# Mutating a minibinder against a LuxR-family regulatory protein

The target is a regulatory protein of the luxR family from Opitutae, possibly one domain of it. The binder is an 80-residue minibinder.

Target sequence: MASAVESKLRDLLELAQVVLDDLPVGLLVLSAHGKPLWFNREAEVVCAVWNRTPLRRDALPLKRADFTVPEVLWKECQALLAADNPARAAPDARIIGEADRGLHAVIRLQRRPGRTGPPACFLQLDYRRPRGDRDRPISPGALSLLSRLTFREREVALRVRDGLTTEEIAKELRRSKLTIKTQLAGIFRKLGVANRSRVTAMLNR

Starting binder sequence: RKELRKLERQFDLFIDVLAFFMEFSKESKSSFSDFGSSSSSSDFDFFSRTSWIFSDFAELFKAFKEAKALLKREEKRRRR

Structure prediction before any mutation:
């Protein structure tokens, strides 16, 4: 009886993690001592980009990368914690980023009602990938979409994701423009989309 | 036991995460309108996609609260 309840609860936790790992936004929770209490996949990606840790596109998400919180984000968390006074309203959220790299973070303290002790730091991380960045990580959702395509279609779809034109793709893959157009039509049909802009949007989720 | 206590802490954490994100999404409505203006609405419906994400969070949030209530009842039952 307790084993059946525990199993159902574990299944729900696993489902929630899968759902949150598909989000195009990083979610990260740190303790008052800087320990990651929880994070999703996009948070790992954004932190790695922020730290300039190399990510191999074809290696993800096969293995979870080592997680390191950018020091600048932790320093902002410490500033919020130092300014926090339980007798007063929580400090305003902090916004920090490197806009020229498309990186932003919103940092808030979350006081835990009914609990004693210091608050947790809640970080929402955003990375707006440039359209030509071929080193962008491929999300689990995008990998699932690519798995529906043939090998040759995947080669085309990835270059569409990277912002290449039909002509550029034809040159790079050494295929005719007609062949590329035929392969694009197959991609559109298999993914249920009408045009290449939609392919780019689906693969950059 | 210690397994149930660990599960309870994990549920509390997920409840806090879901509540925070749902609340934060409401505060980000101005960024919302700017994003929608730069894409074709028929091919990439940002509002439908955002609505889907929010709906899943609300359903998970409710499921987690119900699961925590079940856990509390099981703990009470065990003490007797």
């Amino acid at each position: 009886m307790a084993s059946a309840v525990e199993s159902k609860l574990r299944d729900l936790l696993e489902l929630a993690q899968v759902v949150l790992d598909d989000l195009p936004v990083g979610l990260l929770v740190l303790s008052a001592h800087g320990k990651p209490l929880w994070f999703n996949r996009e948070a790992e990606v954004v932190c790695a980009v922020w730290n300039r840790t190399p990510l191999r596109r074809d290696a993800l998400p096969l293995k979870r990368a080592d997680f390191t919180v950018p020091e600048v984000l932790w320093k902002e968390c410490q500033a919020l914690l130092a300014a926090d006074n339980p007798a007063r309203a929580a400090p305003d959220a902090r916004i920090i980023g490197e806009a020229d790299r498309g990186l932003h973070a919103v940092i808030r303290l979350q006081r835990r009602p009914g609990r004693t002790g210091p608050p947790a730091c809640f970080l929402q991380l955003d990375y707006r990938r440039p359209r030509g960045d071929r080193d962008r990580p491929i999300s689990p959702g995008a990998l699932s979409l690519l798995s529906r395509l043939t090998f040759r279609e995947r080669e085309v779809a990835l270059r569409v994701r990277d912002g290449l034109t039909t002509e550029e793709i034809a040159k790079e893959l050494r295929r005719s423009k007609l062949t590329i157009k035929t392969q694009l039509a197959g991609i559109f049909r298999k993914l249920g989309v009408a045009n290449r802009s939609r392919v780019t949007a689906m693969l950059n989720r | 036991r210690k397994e149930l206590r660990k599960l309870e802490r994990q549920f509390d954490l997920f409840i806090d995460v879901l509540a925070f994100f749902m609340e934060f999404s409401k505060e980000s409505k101005s960024s919302f309108s700017d994003f929608g203006s730069s894409s074709s609405s028929s091919d990439f419906d940002f509002f439908s996609r955002t609505s889907w994400i929010f709906s899943d969070f609300a359903e998970l949030f409710k499921a987690f609260k119900e699961a925590k209530a079940l856990l509390k009842r099981e703990e009470k039952r065990r003490r007797r």

The structures and the binding outcomes below are all computed, not measured.

## 1. D45->R and A63->L

After D45->R and A63->L, is binding to the target going down? No, it is predicted to stay about level, so the starting design remains the parent. D45 sits in a loop of the binder with no steady contact to the target, and the arginine that replaces it finds none either. A63, on helix 4, rests against the target's L12, and the larger leucine touches that same residue. The likely reason for the flat result is that neither change alters what the binder touches.

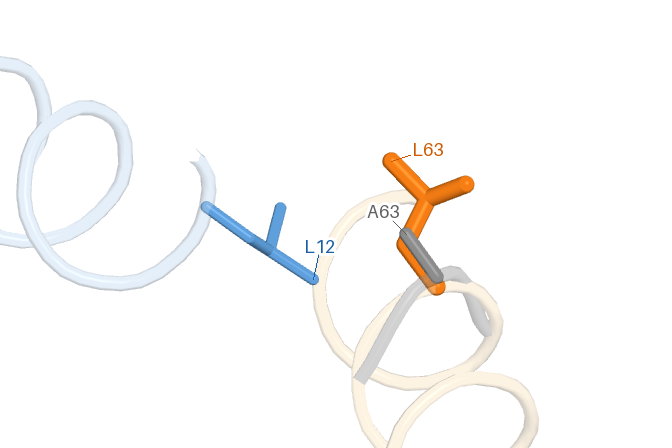
A63->L beside the target's L12, with the old side chain in gray, the new one in orange and the target in blue. Only one of the repeated predictions is pictured each time, with dashes for its possible hydrogen bonds; the text follows the consensus of the predictions, so the two can differ.

## 2. R49->F and F57->Q

Is binding to the target enhanced in the mutant carrying R49->F and F57->Q? No, it is predicted to be weaker, and the parent is unchanged. In the parent, R49 on helix 3 has no steady target contact, while F57 on helix 4 nestles against the target's V19, L20 and L23. The mutant gives no reliable model of the complex, so its new contacts can't be read. A plausible reason is that glutamine puts a polar amide where an aromatic ring had met greasy residues, though the two changes were only tried together.

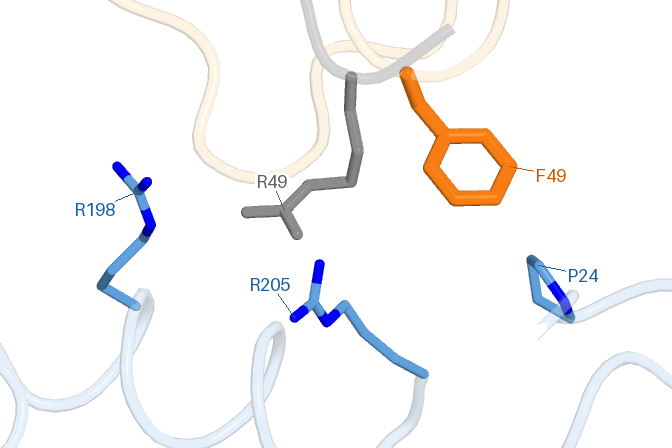
R49->F, with the mutant laid onto the earlier design's pose, near the target's P24, R198 and R205.

## 3. F20->K and F24->G

Would one expect the mutant with F20->K and F24->G to bind less well than the parent? Yes, weaker binding is predicted, and neither change is kept. Both phenylalanines lie on helix 1. F20 contacts the target's R108 and F122, and F24 contacts V106 and Q124. With no trustworthy pose for the mutant, only the losses can be discussed: lysine swaps a greasy ring for a charged chain, and glycine has no side chain at all. Losing two aromatic contacts probably hurts, but the share of each is unknown.

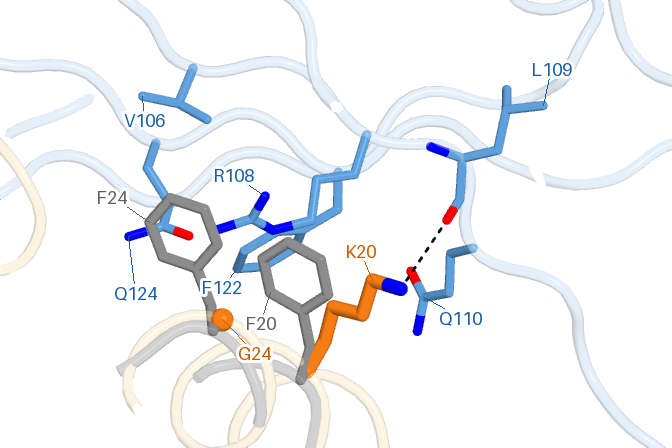
F20->K and F24->G near the target's V106, R108, L109, Q110, F122 and Q124.

## 4. F24->R and S25->Y

What do F24->R and S25->Y do to the binding of the binder? Together they are predicted to improve it, and this mutant becomes the new parent. On helix 1, R24 still lies against the target's V106, as F24 did, and now makes a hydrogen bond to Q124, although it also sits near the like-charged R108. Position 25 has no steady contact before or after. The pose shifts too: the binder's F20 now reaches the target's L27 and L123, while D16 trades its salt bridge with R115 for contact with F122. The hydrogen bond may be part of the gain, but the shift and the paired change keep that uncertain.

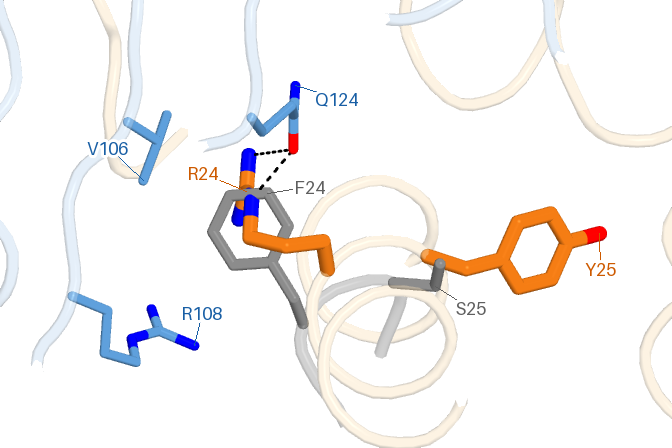
F24->R and S25->Y near the target's V106, R108 and Q124.

## 5. F20->K and S28->Q

Should F20->K with S28->Q be considered a gain-of-binding mutant? No, binding is predicted to be far weaker, and the parent stays. In this parent, F20 touches the target's L27, Q110, F122, L123 and Q124, whereas S28, further along helix 1, has no steady contact. The mutant yields no dependable pose. The likely problem is a charged lysine in a mostly greasy pocket, since S28 had little to lose.

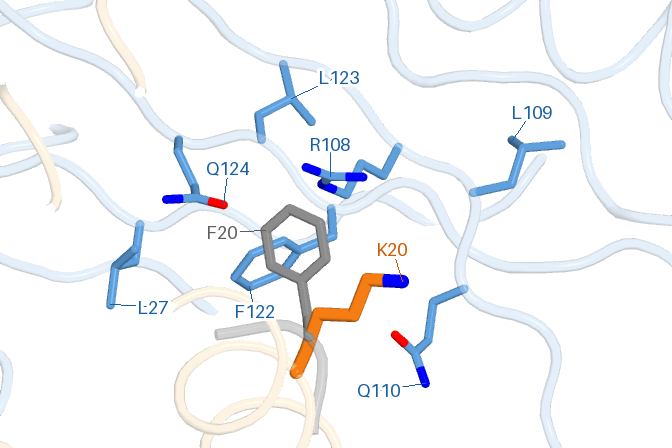
F20->K near the target's L27, R108, L109, Q110, F122, L123 and Q124.

## 6. R49->V and W52->L

After R49->V and W52->L, does binding to the target go down? Yes, it is predicted to weaken, and the parent is kept. In the current pose, the side chain of R49 hydrogen-bonds to the backbone of the target's P24 and forms a salt bridge with D126. V49 keeps only a greasy contact with P24. W52, in a nearby loop, grazes D22 and P24, and L52 has no steady contact. Elsewhere, the binder's L60 gains the target's L15. Valine is uncharged and short, so it can't replace arginine's polar contacts, which probably contributes to the loss.

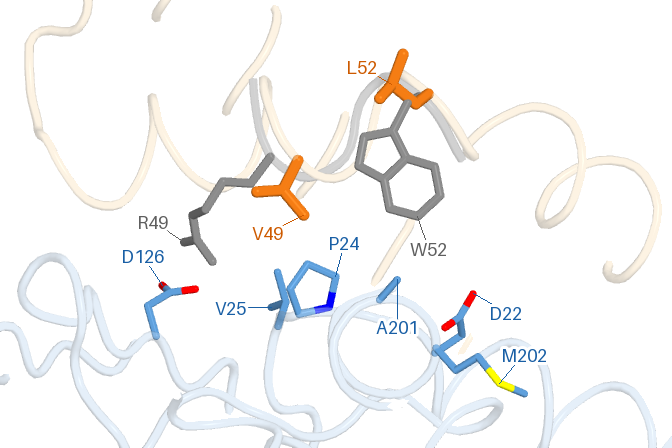
R49->V and W52->L near the target's D22, P24, V25, D126, A201 and M202.

## 7. F20->K and F21->M

Is binding enhanced by F20->K together with F21->M? No, it is predicted to be far weaker, and the parent carries on unchanged. These neighbors on helix 1 both meet greasy parts of the target: F20 touches L27, F122 and L123 along with Q110 and Q124, and F21 touches L23 and L27. The mutant has no reliable pose. Lysine's charge again looks like a poor match for F20's surroundings, but this mutant alone can't clear methionine at position 21.

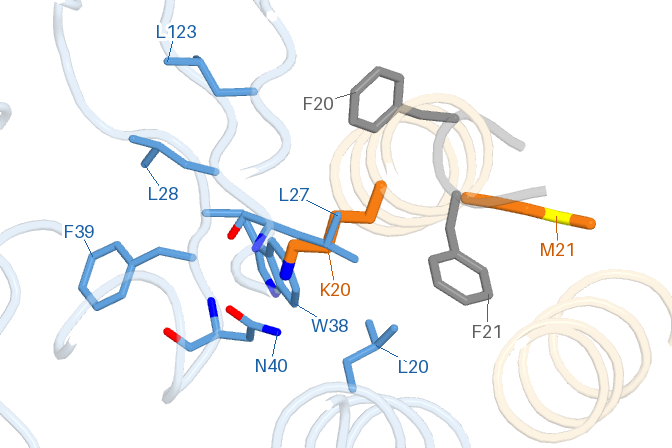
F20->K and F21->M, with the mutant laid onto the earlier design's pose, near the target's L20, L27, L28, W38, F39, N40 and L123.

## 8. F21->M and F35->V

Would one expect F21->M and F35->V to make the binder weaker than the parent? No, comparable binding is predicted, and the parent stays as it was. M21 keeps both of F21's target contacts, L23 and L27. Position 35, near the end of helix 1, has no steady contact either way. Around them, R49 gains the target's V25 but loses its salt bridge with D126, and F57 lets go of V19. Methionine is also greasy and fairly large, which probably explains why position 21 accepts it here.

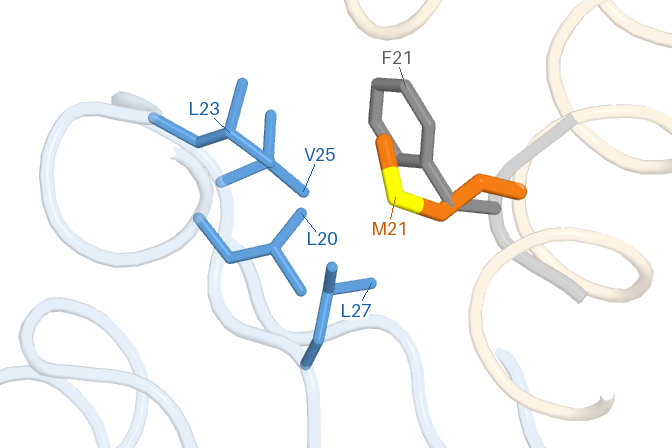
F21->M near the target's L20, L23, V25 and L27.

## 9. F20->K and R78->M

What happens to binding with F20->K and R78->M? It is predicted to be much weaker, so neither change goes forward. R78, near the end of helix 4, only grazes the target's M1 and A2, while F20 holds its broad contact with L27, Q110, F122, L123 and Q124. No dependable pose emerges for the mutant. F20->K has now been tried with four different partners, and each mutant is predicted to bind worse than its parent, so trading the greasy ring for a charge is the likely common cause.

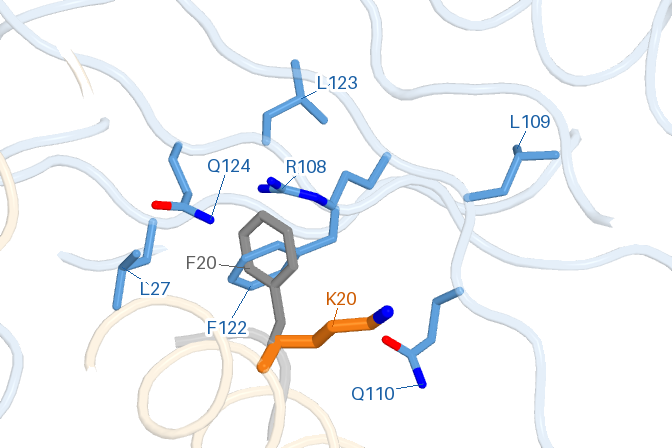
F20->K near the target's L27, R108, L109, Q110, F122, L123 and Q124.

## 10. L13->M and F44->Y

Does the pair L13->M and F44->Y count as a gain of binding? No, the prediction is a large loss, and the parent holds. M13, on helix 1, keeps L13's contacts with the target's V29, L37 and W38. F44, in a loop, had touched G102, L103 and H104, but Y44 has no steady contact. The pose moves as well: F20 loses L27 and L123, and F21 loses L23. Tyrosine's added hydroxyl makes the ring more polar, which may upset the loop, though the pair can't be separated.

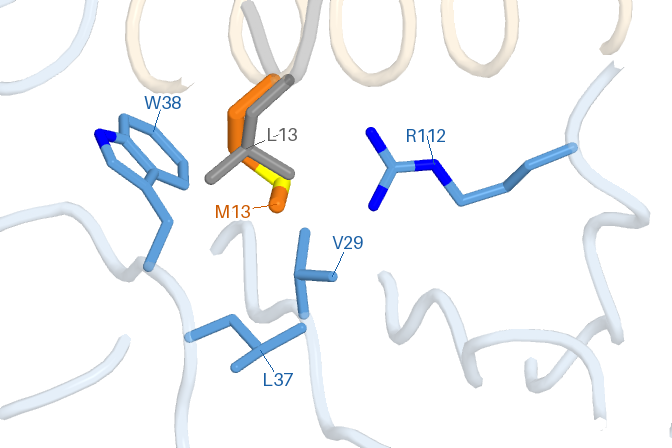
L13->M near the target's V29, L37, W38 and R112.

## 11. E3->W and L13->W

With E3->W and L13->W in place, does binding to the target drop? Yes, weaker binding is predicted, and the parent remains. At the start of helix 1, E3 forms a salt bridge with the target's R10. W3 gives that up and leans on A2 and E6 instead. Further along, W13 still touches V29 and L37 but loses W38. Tryptophan is much bulkier than leucine, so it may fit poorly at position 13, but the lost salt bridge at position 3 could matter just as much.

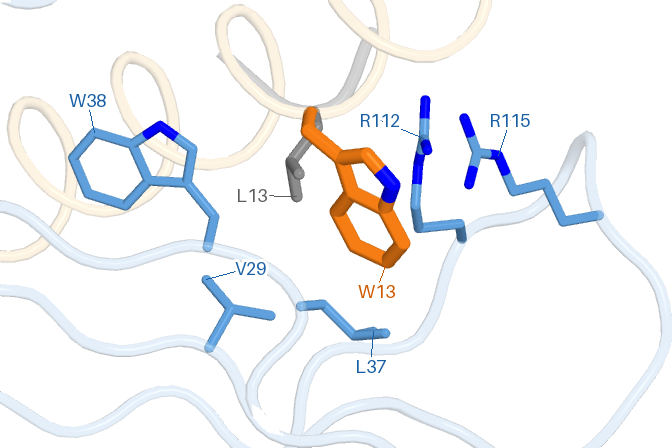
L13->W near the target's V29, L37, W38, R112 and R115.

## 12. F11->M and R49->L

Is the binder improved by F11->M and R49->L? No, it is predicted to bind less well, and the parent is retained. F11, on helix 1, touches the target's L9, L12 and L13, while M11 keeps only L9. L49 has no steady contact, so R49's hydrogen bond to the backbone of P24 and its salt bridge with D126 are gone. The pose shifts: W52 gains S147 and R154, and D16 regains R115 but loses F122. F20 also loses L27 and L123. Uncharged leucine can't make arginine's salt bridge, a likely part of the cost.

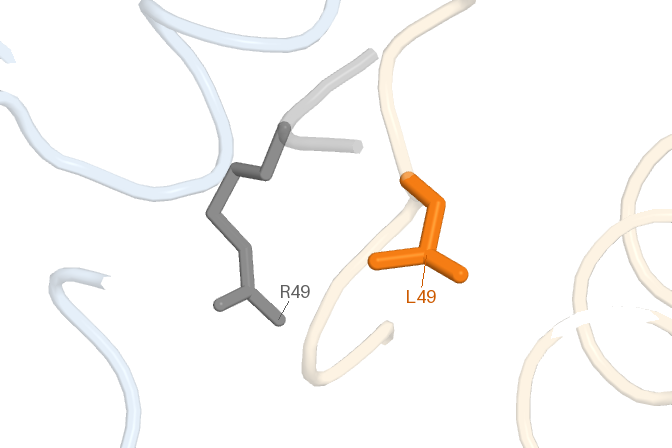
R49->L, with the old binder laid onto the new pose; no target residue is close enough to be drawn.

## 13. F14->L and F21->M

Would one expect F14->L and F21->M to weaken the binder? No, binding is predicted to be about equal, and the parent is not replaced. F14, on helix 1, touches the target's L13, A16, L20 and W38, whereas the smaller L14 keeps only W38. M21 again holds L23 and L27. Elsewhere, R78 gains a salt bridge with the target's E6, while R49 loses the one with D126. Leucine stays greasy, which may soften the loss of the ring.

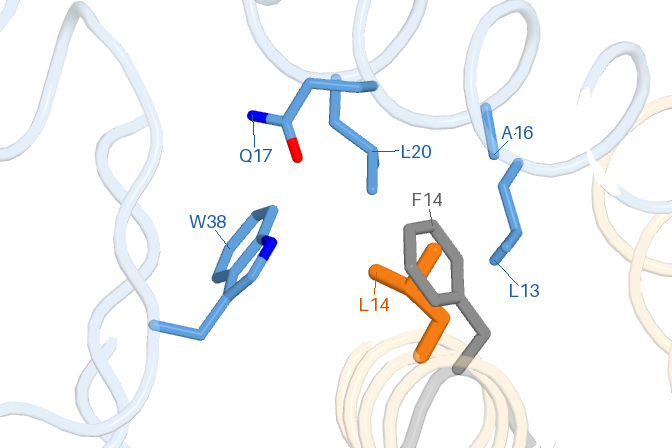
F14->L near the target's L13, A16, Q17, L20 and W38.

## 14. E3->R and F57->I

What do E3->R and F57->I do to binding? They are predicted to improve it by a large margin, and both join the new parent. R3 reverses the charge of E3: it exchanges the salt bridge with the target's R10 for one with E6, yet stays near the like-charged R10. I57, on helix 4, only brushes V19 and L20, where F57 had touched V19, L20 and L23. Other contacts rearrange: L18 gains L20, D43 gains R128 and L60 gains L15, while L7 loses R10 and F21 loses L27. These modest trades don't explain so large a gain, nor do they show which change drives it.

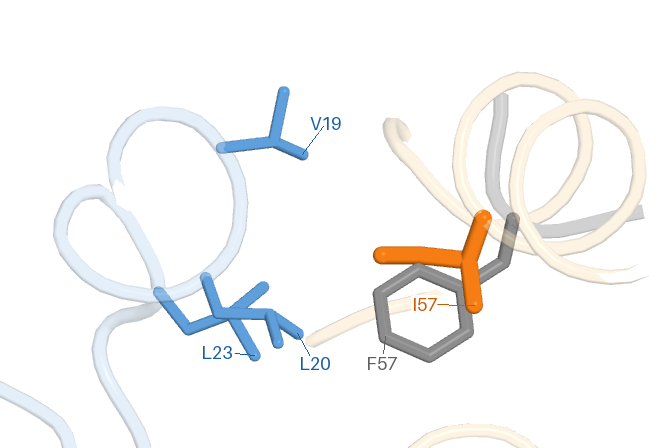
F57->I near the target's V19, L20 and L23.

## 15. Q10->K and S42->Q

Should Q10->K with S42->Q be considered a gain-of-binding mutant? No, binding is predicted to be roughly neutral, and the parent stays. K10, on helix 1, still touches the target's L13, as Q10 did, but now sits near the target's like-charged R10. Position 42, in a loop, has no steady contact before or after. The binder's L13 gains V29 and its L70 gains V5, while L60 loses L15. The kept contact at position 10 probably helps hold binding level.

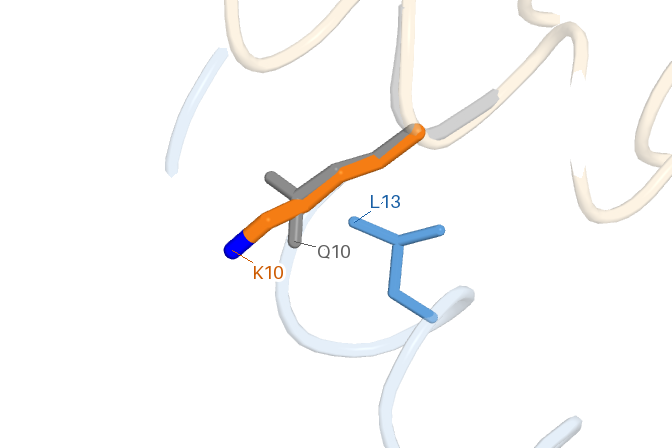
Q10->K near the target's L13.

## 16. D16->N and E27->D

After D16->N and E27->D, is binding going down? No, it is predicted to hold about level, and the parent is unchanged. Both positions lie on helix 1. N16 keeps contact with the target's F122 but loses D16's salt bridge with R112, and D27 loses E27's salt bridge with R108. Among the smaller changes, L13 swaps L37 for V29, T50 gains V25, D43 loses R128, and R24 is no longer crowded by R108. The parent's E23 also pairs with R108, which may cushion the loss at position 27.

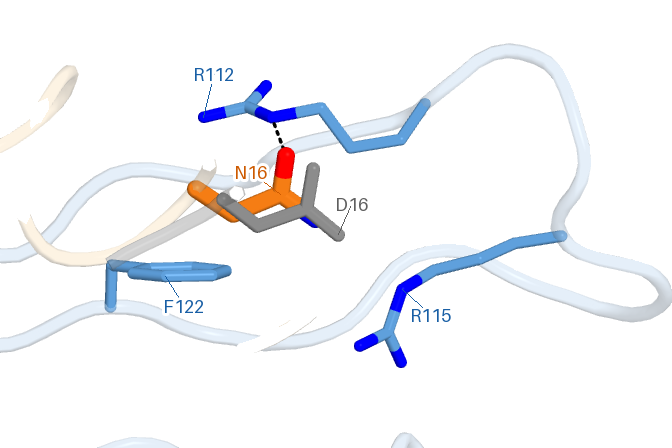
D16->N near the target's R112, R115 and F122.

## 17. F21->L and F44->H

Is binding enhanced by F21->L and F44->H? No, it is predicted to be weaker, and the parent is kept. L21 holds the target's L23 and gains L27. H44, however, has no steady contact, whereas F44 had touched G102, H104, D126 and R128. L7 gains R10 and R24 gains R108, but D16 loses F122, and F20 loses L27 and L123. Histidine is more polar than phenylalanine and may suit this loop less well, though position 21 changed too.

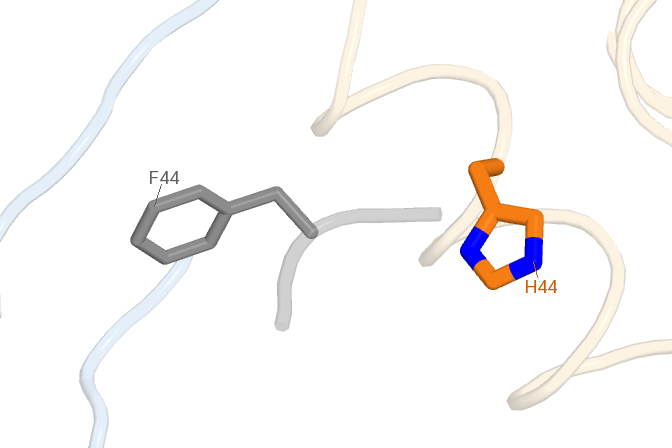
F44->H, with the old binder laid onto the new pose; no target residue is close enough to be drawn.

## 18. R49->H and L60->V

Would one expect R49->H and L60->V to bind less well than the parent? Yes, much weaker binding is predicted, and neither change is adopted. R49 hydrogen-bonds to the backbone of the target's P24, touches P24 and V25, and forms a salt bridge with D126. L60, on helix 4, touches L15, A16 and V19. The mutant has no reliable pose, so its contacts are unknown. Both replacements are shorter, which may leave contacts unmade, but the two effects can't be told apart.

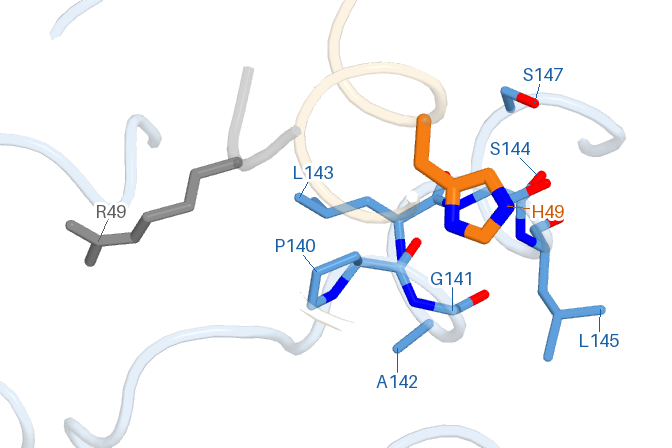
R49->H, with the mutant laid onto the earlier design's pose, near the target's P140, G141, A142, L143, S144, L145 and S147.

## The best design

The best design by these predictions carries four changes from the start: E3->R, F24->R, S25->Y and F57->I. It is predicted to bind far better than the starting design.

Final binder sequence: RKRLRKLERQFDLFIDVLAFFMERYKESKSSFSDFGSSSSSSDFDFFSRTSWIFSDIAELFKAFKEAKALLKREEKRRRR

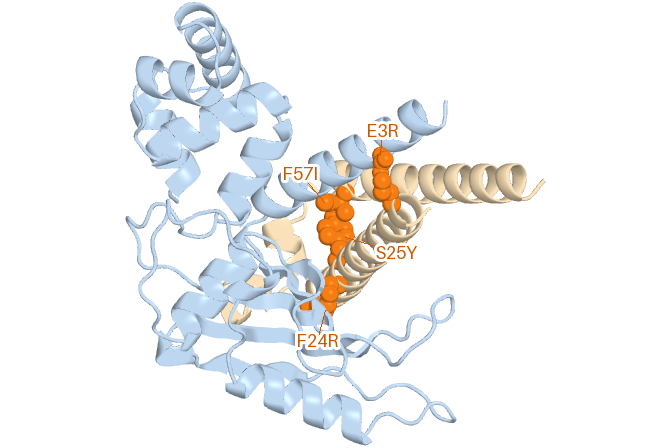
The whole final complex, with the target in pale blue, the binder in pale orange and the side chains that differ from the start as orange spheres.

## What this target wants from a binder

The predictions favor a greasy face on helix 1, where F11, L13, F14, V17 and F20 meet target residues such as L9, L12, L13, L20, W38 and F122. On helix 4, L60 and F64 add to it. F20 gives the steadiest lesson: keep it aromatic and avoid lysine, which is predicted to do worse with every partner tried. Positions 14 and 21 look more forgiving, as leucine at 14 and methionine at 21 appear in mutants that hold level. At position 13, both methionine and tryptophan appear only in weaker mutants, so leucine is the safer choice.

Position 49 favors arginine, which can reach both P24 and D126. Phenylalanine, valine, leucine and histidine all come with weaker predicted binding, though always beside another change. The D126 salt bridge may not be essential, since two mutants lose it and stay level. In the loop, F44 is best left alone: tyrosine and histidine both lose its contacts, again in paired changes.

Position 57 seems to want a greasy side chain, with isoleucine in a much better mutant and glutamine in a worse one. Arginine at positions 3 and 24 can pair with E6 and Q124, but each arrived with a second change, so its own contribution is unproven.

Finally, the target's arginines, including R108, R112, R115, R128 and R154, offer partners for acidic side chains such as D12, E23, D43 and D56. Not every such pair looks essential: the mutant that loses those of D16 and E27 is predicted to bind about as well.